Mutating a minibinder against a Clytia C-type lectin domain protein

The starting design was a 64-residue minibinder that lay against its target, a C-type lectin domain-containing protein from Clytia hemisphaerica, with a strand and a helix side by side. All structures and binding effects here are model predictions, and experiments might show something different.

Target sequence: MHRVDAVAVFSMIFMIGVGCSKPTVIYRLYSLQRYVVYTDKVDWFKAERNCKRIGGELLTINDKKEHDFIFKVLKKKFALDEYWIGLNDIAKDFEFVWSGQPKKFVGYVLLCGSGRHDTSDPHCFAAHIWNGMCLCHKLCSYRKAYICENRKPLKLKART

Starting binder: MKYKIKPYEDKDFPTLDITLDGEVFRVILGDDVEMDEDGSVELSDEALEYILSTLEQIKKFEHE

Computed backbone of the complex, before any changes:
Amino acid sequence: MHRVDAVAVFSMIFMIGVGCSKPTVIYRLYSLQRYVVYTDKVDWFKAERNCKRIGGELLTINDKKEHDFIFKVLKKKFALDEYWIGLNDIAKDFEFVWSGQPKKFVGYVLLCGSGRHDTSDPHCFAAHIWNGMCLCHKLCSYRKAYICENRKPLKLKART
Amino acid sequence: MKYKIKPYEDKDFPTLDITLDGEVFRVILGDDVEMDEDGSVELSDEALEYILSTLEQIKKFEHE
Repeated sequence: MHRVDAVAVFSMIFMIGVGCSKPTVIYRLYSLQRYVVYTDKVDWFKAERNCKRIGGELLTINDKKEHDFIFKVLKKKFALDEYWIGLNDIAKDFEFVWSGQPKKFVGYVLLCGSGRHDTSDPHCFAAHIWNGMCLCHKLCSYRKAYICENRKPLKLKART
Repeated sequence: MKYKIKPYEDKDFPTLDITLDGEVFRVILGDDVEMDEDGSVELSDEALEYILSTLEQIKKFEHE
């Protein structure tokens, strides 16, 4: 009869890196556009800061082609319903701006429903996947997944 | 830095699993890249560098 030894392992190292899921990186590669989808739920301001720390901004949607591409990926590859994006009217009600863009930048904005708020004071927008693939006005304090982008081409080094 | 690239079978988008220094990243190559009939994808050296530098930035952020 073999003795079974029980080994108690104190992995107090909780695997500091193991506690976080890896983001999904999405490329429109030859357009030099990069998107990073984080499924960790944070408020809008934390999401904005996190995107800047990886060299980007919260998602700006420039046109319908980009809208359709991003929503297709989100719908097909992710389970979550809503993702923070750069659209907001934090500075002035109903003056919509994209974080990291000039104030006059318009982009492509497909609003959910009639545009009525579902709370008393929303100033941030999330991409909403299941209800017409639209942008919903939400309280900036809500915790959601988020999408970062980089619009500036990275300078690629030549190889010899 | 040590990396390994494996095709990930995906019906909608060309996709790779890239292991970078022991951490695995799912990378979706978007609407401007096509898979070969055998499910493989060819990347230029410049495209690969762009992808790997992004993954390094993400790793630095997560470990700070």

The binder's third strand and the following loop paired backbone to backbone with target V25 and Y27. Its helix covered target Y27, L29, R34 and V36 and ended near R53 and I54. Around the edges, acidic binder residues met target K22, R28, R53, K76 and K77. This design served as the current lead until a variant outranked it.

1. The first trial combined G30R and D31P in the binder's loop. G30 had hydrogen bonded to the backbone of target Y27, while D31 had formed a salt bridge with R28 and rested on F69. In the presence of the pair, predicted binding appeared diminished. No reliable pose emerged. Losing glycine's flexibility and adding a rigid proline may have distorted the loop, though neither mutation was tested alone.

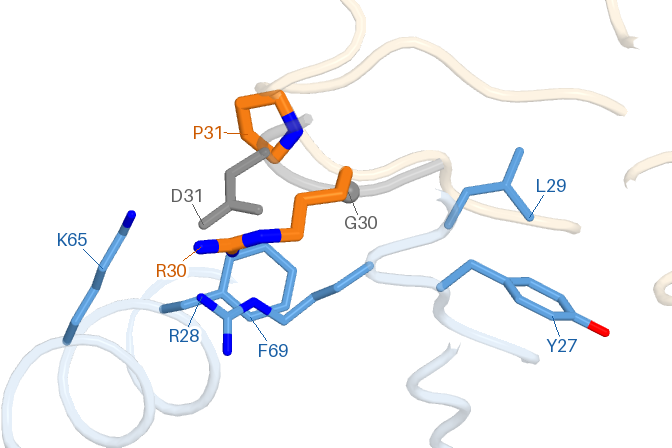
G30R and D31P overlaid on the earlier pose near target Y27, R28 and F69, with old side chains gray, new ones orange and target residues blue. These views use one predicted model apiece and draw its polar contacts as dashes; the text counts only contacts that most of the models share.

2. Next came I28L with D31V. Binder I28 had sat in the paired strand, its side chain against target T24 and I26, and D31 had contacted R28 and F69. The predicted affinity class was compromised, and the model could not place the binder with confidence. Leucine lacks the beta branch that suits isoleucine to strands, and valine cannot form a salt bridge, so either could have contributed.

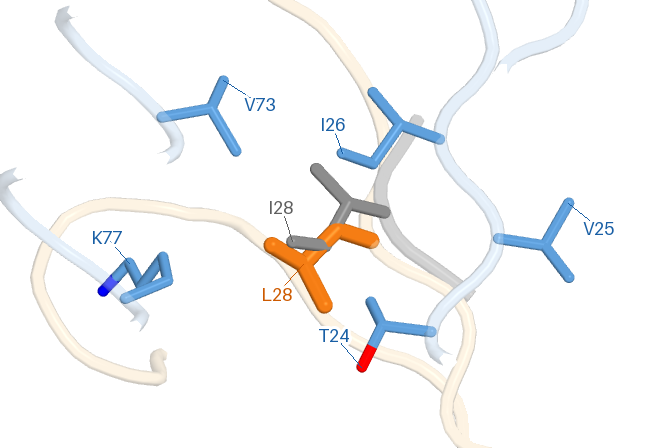
I28L overlaid on the earlier pose, with target T24, I26 and V73.

3. T54N and E64Q changed the binder's helix and tail. T54 had hydrogen bonded to target Y27 and R34, and E64 had paired with R53. The thing to know about these mutations is that they left the predicted interaction about where it was, so the current lead stayed. N54 lay against R34 and L154 without those hydrogen bonds, Q64 only grazed R53, and binder L55 picked up target V25. The new packing may have offset the lost polar contacts.

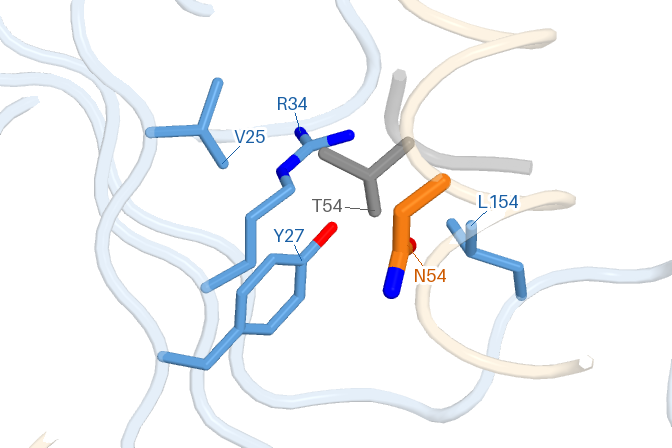
T54N with target Y27, R34 and L154.

4. This trial paired D31Q with E64Q, neutralizing the binder's partners for target R28 and R53. With both present, modelled binding appeared diminished, and there was no dependable pose. Since E64Q had been tolerated in trial 3, D31Q was the likelier cause. Aspartate's charge or short reach may have mattered in this loop.

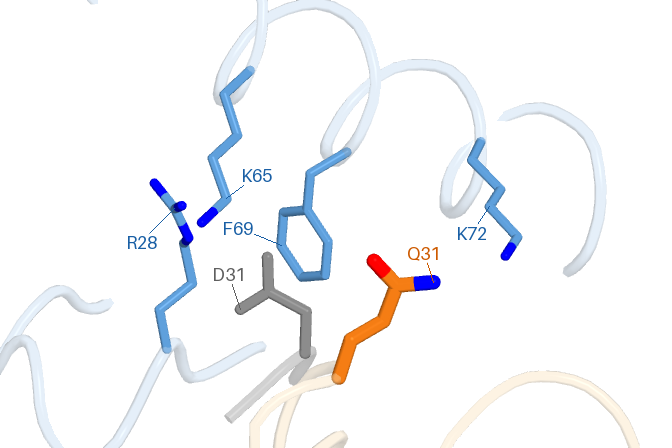
D31Q overlaid on the earlier pose, with target R28 and F69.

5. I28A and E64A trimmed the binder side chains that had touched target T24 and I26, and R53, respectively. The computed affinity class was compromised, with no trustworthy placement of the binder. Alanine would fill little of isoleucine's space and favors strands less, a plausible explanation, although the change at E64 could have added to it.

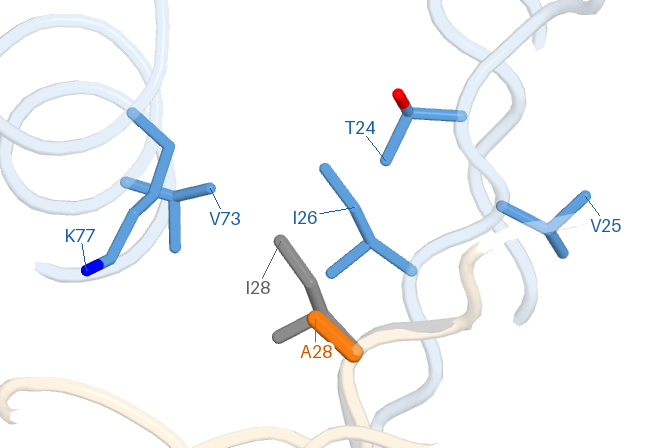
I28A overlaid on the earlier pose, with target T24, I26 and V73.

6. D31V was combined here with E62D. Binder D31 had bridged to target R28, and E62, late in the helix, to K22. Together they were predicted to weaken the interaction, and the pose was unresolved. Aspartate kept the charge at 62 but with less reach. Every variant lacking D31 had so far ranked lower, which suggested a role for it without isolating one.

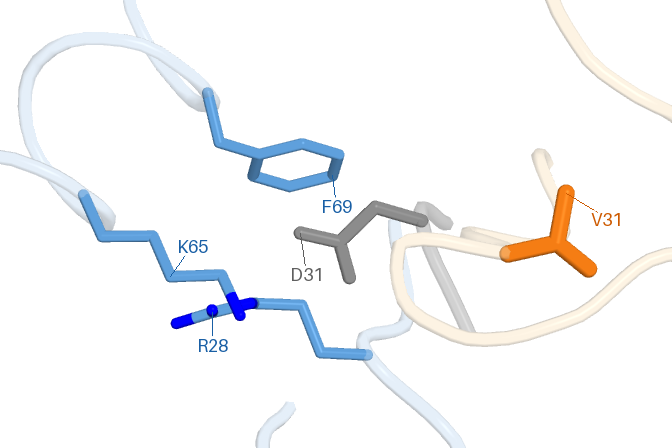
D31V overlaid on the earlier pose, with target R28 and F69.

7. R26N came with F61Q. Binder R26 had paired with target V25 through its backbone, and F61 had covered Y38, N50, R53 and I54. In their presence, predicted binding appeared essentially unaffected, and neither was kept. N26 retained the pairing and added packing and a hydrogen bond with T24, while Q61 touched only R53 and I54. As the pose shifted, binder T15 took over from D12 at target K77. The aromatic ring at 61 seemed dispensable, at least in this combination.

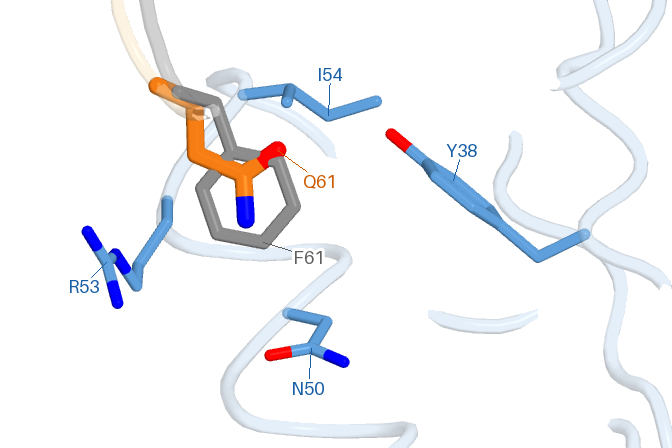
F61Q with target Y38, N50, R53 and I54, the old binder overlaid on the new pose.

8. R26V was tried alone, at the binder strand position paired with target V25. The predicted affinity class was improved, and this variant became the current lead. V26 kept the backbone pairing and packed against T24. The pose moved, bringing binder L55 onto target V25 and again exchanging D12 for T15 at K77. Asparagine had also reached T24, so valine's advantage may have been its preference for strands. Removing a positive charge near this basic surface could have helped too.

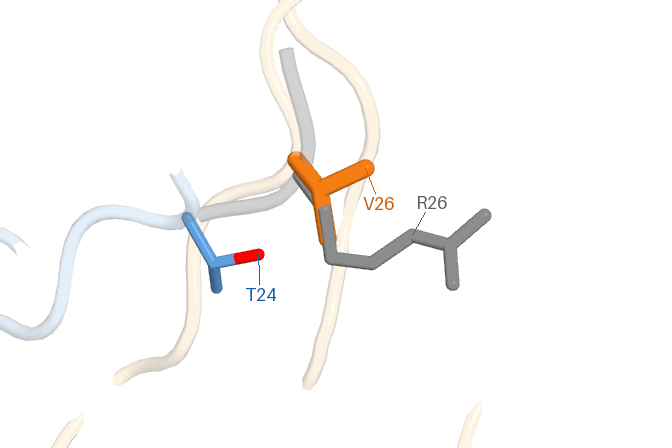
R26V beside target T24.

9. I28D was another single mutation. In the current lead, binder I28 nestled among target T24, I26, V73, K77 and F78. The thing to know about I28D is that it greatly weakened the predicted interaction, leaving no credible pose. The likely reason was the cost of burying a carboxylate in a largely hydrophobic site, despite the nearby lysine.

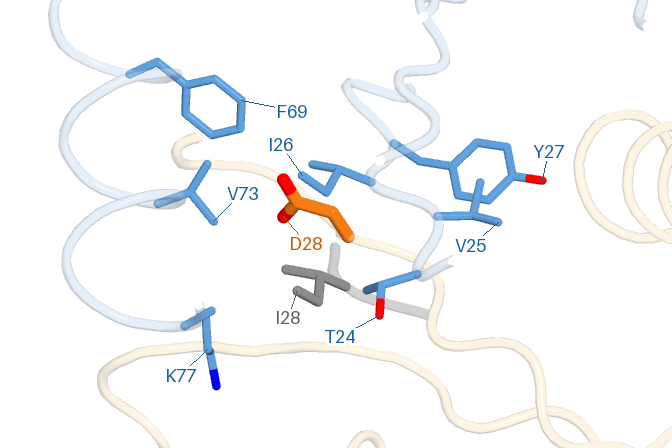
I28D overlaid on the earlier pose, with target T24, I26, V73 and K77.

10. E9K and D31G replaced two binder acids, which had formed salt bridges with target K77 and R28, respectively. With this pair, computed binding appeared diminished, and the binder's position was uncertain. Lysine at 9 would face a like charge, while glycine at 31 would give up side-chain contacts and loosen the loop. Their effects could not be separated.

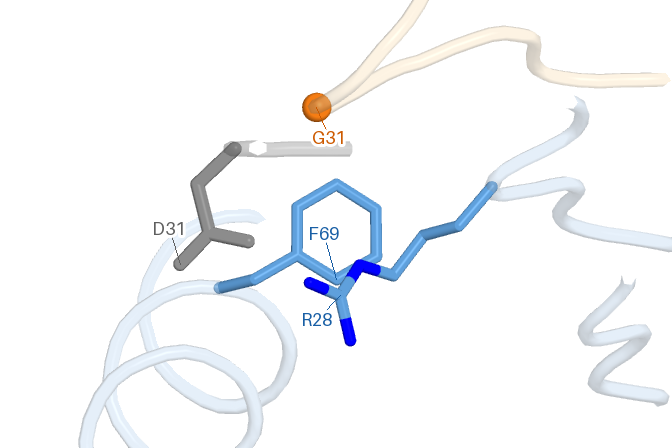
D31G with target R28 and F69.

11. G30A was paired with F61R. Binder G30 had bonded to the backbone of target Y27, and F61 had rested on R53 and I54. The predicted affinity class was severely compromised, with no convincing pose. Even a methyl group may disturb a turn built around glycine, and arginine at 61 may have been repelled by R53.

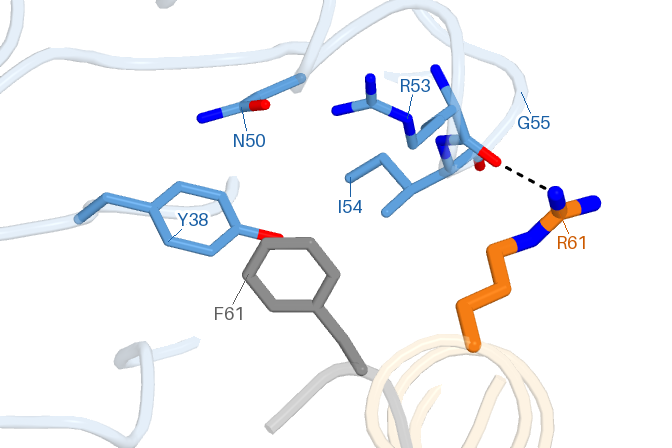
F61R with target Y38, R53 and I54.

12. V27I and I51L altered two binder residues that had both packed on target Y27, with I51 also reaching L29. These mutations were predicted to weaken the interaction, and no pose was well supported. Both preserved hydrophobic character, so the fit around Y27 may have depended on exact shape.

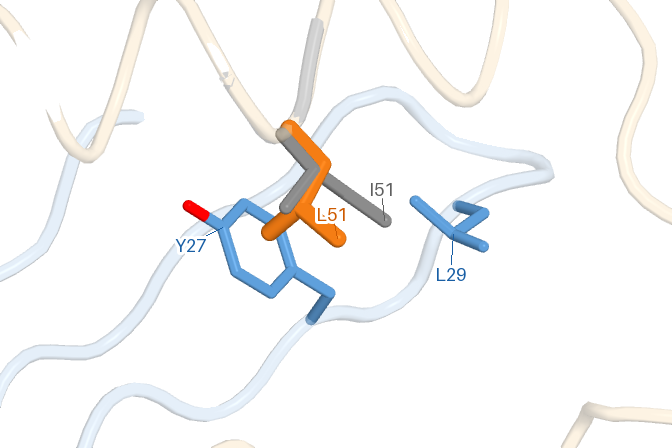
I51L overlaid on the earlier pose, with target Y27 and L29.

13. V33A came with I51R. Binder V33 had only brushed target L29, whereas I51 had covered Y27 and L29. In the presence of both, modelled binding appeared sharply diminished, and the binder found no reliable placement. A long, charged side chain in that hydrophobic contact was the more obvious suspect, although V33A could have unsettled the binder's own fold.

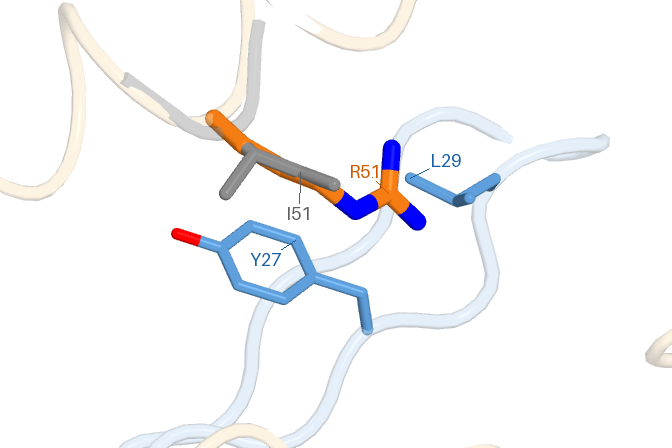
I51R overlaid on the earlier pose, with target Y27 and L29.

14. D12S changed a binder loop residue that had formed a salt bridge with target K76. The predicted affinity class was roughly unaltered, and the current lead stayed. S12 hydrogen bonded to the same lysine, suggesting that a neutral polar partner was enough at this edge.

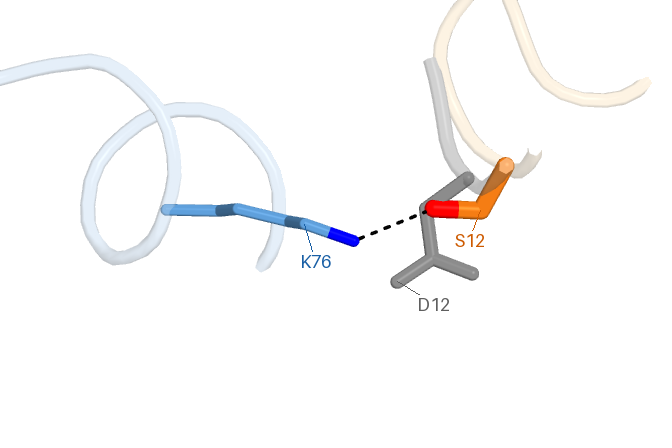
D12S with target K76, the old binder overlaid on the new pose.

15. P7A was combined with Y50W. Binder P7, in the first strand, had made no consistent target contact, while Y50, in the helix, had lain on Y27, L29 and L32. The thing to know about this pair is that it strengthened the predicted interaction, and both mutations joined V26 in the current lead. A7 stayed off the interface, but W50 kept those three partners and extended to Q33, R34 and K152. The pose shifted, adding contacts from binder F25 and I58 to target K22 and P23 but losing the salt bridge between binder D31 and target R28. The larger ring probably filled this surface better, although alanine may also have steadied the first strand.

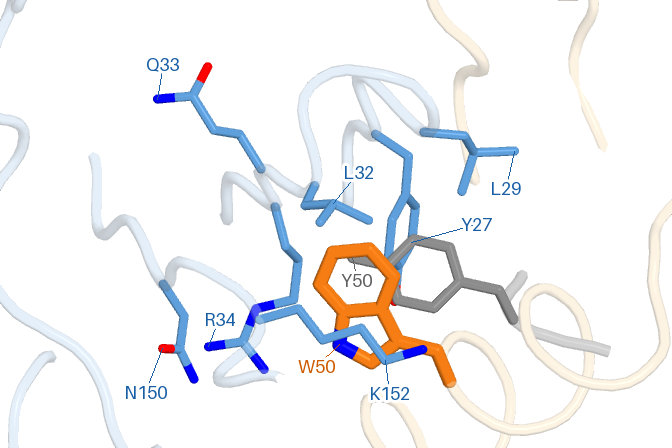
Y50W with target Y27, L29, L32, Q33, R34 and K152.

16. V26T and F61V followed. Binder V26 had touched target T24 and paired with V25, and F61 had contacted N50, R53 and I54. With both mutations, predicted binding appeared enhanced, and they were carried into the current lead. T26 made the same contacts as valine and was likewise beta-branched. V61 kept R53 and I54 and gained a hydrogen bond involving backbone with R53, while binder F13 reached target K76. A smaller residue may have let the helix end settle better, but the contacts did not reveal which mutation mattered.

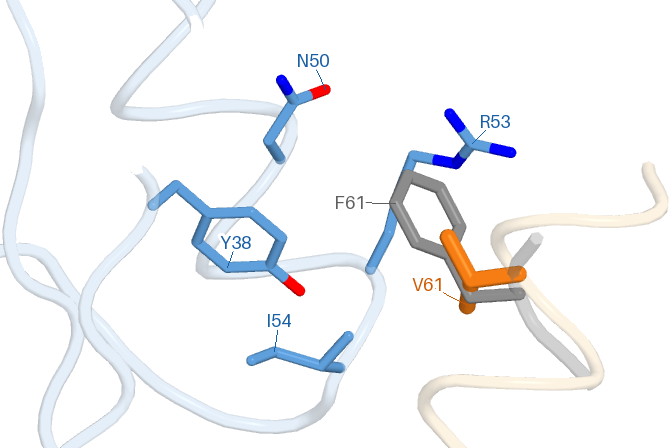
F61V with target N50, R53 and I54.

17. A47I and T54E both lay in the binder's helix. A47 had touched target L29, while T54 had packed on V25 and R34 and hydrogen bonded to Y27 and R34. The predicted affinity class was heavily compromised, so neither was kept. I47 still met L29, and E54 formed a salt bridge with R34 and a hydrogen bond with N150. However, the pose shifted, position 54 lost V25 and Y27, and binder W50 lost its hydrogen bond to Y27. Asparagine had been tolerated at 54, so glutamate's length or charge, or the extra bulk at 47, may have displaced the helix.

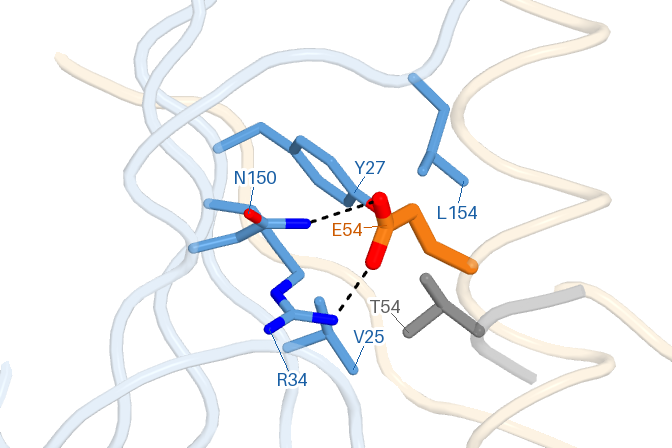
T54E with target V25, Y27, R34 and N150.

The best design overall came from trial 16 and differed from the start by P7A, R26T, Y50W and F61V. It ranked far above the starting design in predicted binding, with a confidently modelled interface.

Final binder: MKYKIKAYEDKDFPTLDITLDGEVFTVILGDDVEMDEDGSVELSDEALEWILSTLEQIKKVEHE

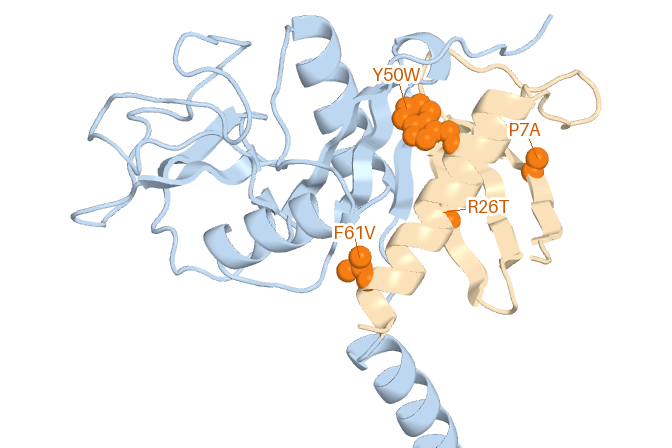
The final complex, with the target pale blue, the binder pale orange and side chains that differ from the start as orange spheres.

For this target, the predictions favored a binder strand paired with target V25 and Y27, with beta-branched valine or threonine at binder 26 and isoleucine at 28. They favored keeping G30 and D31 in the next loop, although those were only changed alongside other residues and D31's salt bridge proved dispensable. Around target Y27, L29 and R34, the preferred binder residues were a large aromatic at 50, closely fitting V27 and I51, and small A47 and T54. Binder 61 could be as compact as valine, and neutral polar residues were tolerated at the outlying positions 12 and 64.

The predictions argued most clearly against charge at binder 28. Charged residues at 51 and 54, and positive ones facing target K77 or R53, also looked best avoided, though that evidence came from paired mutations.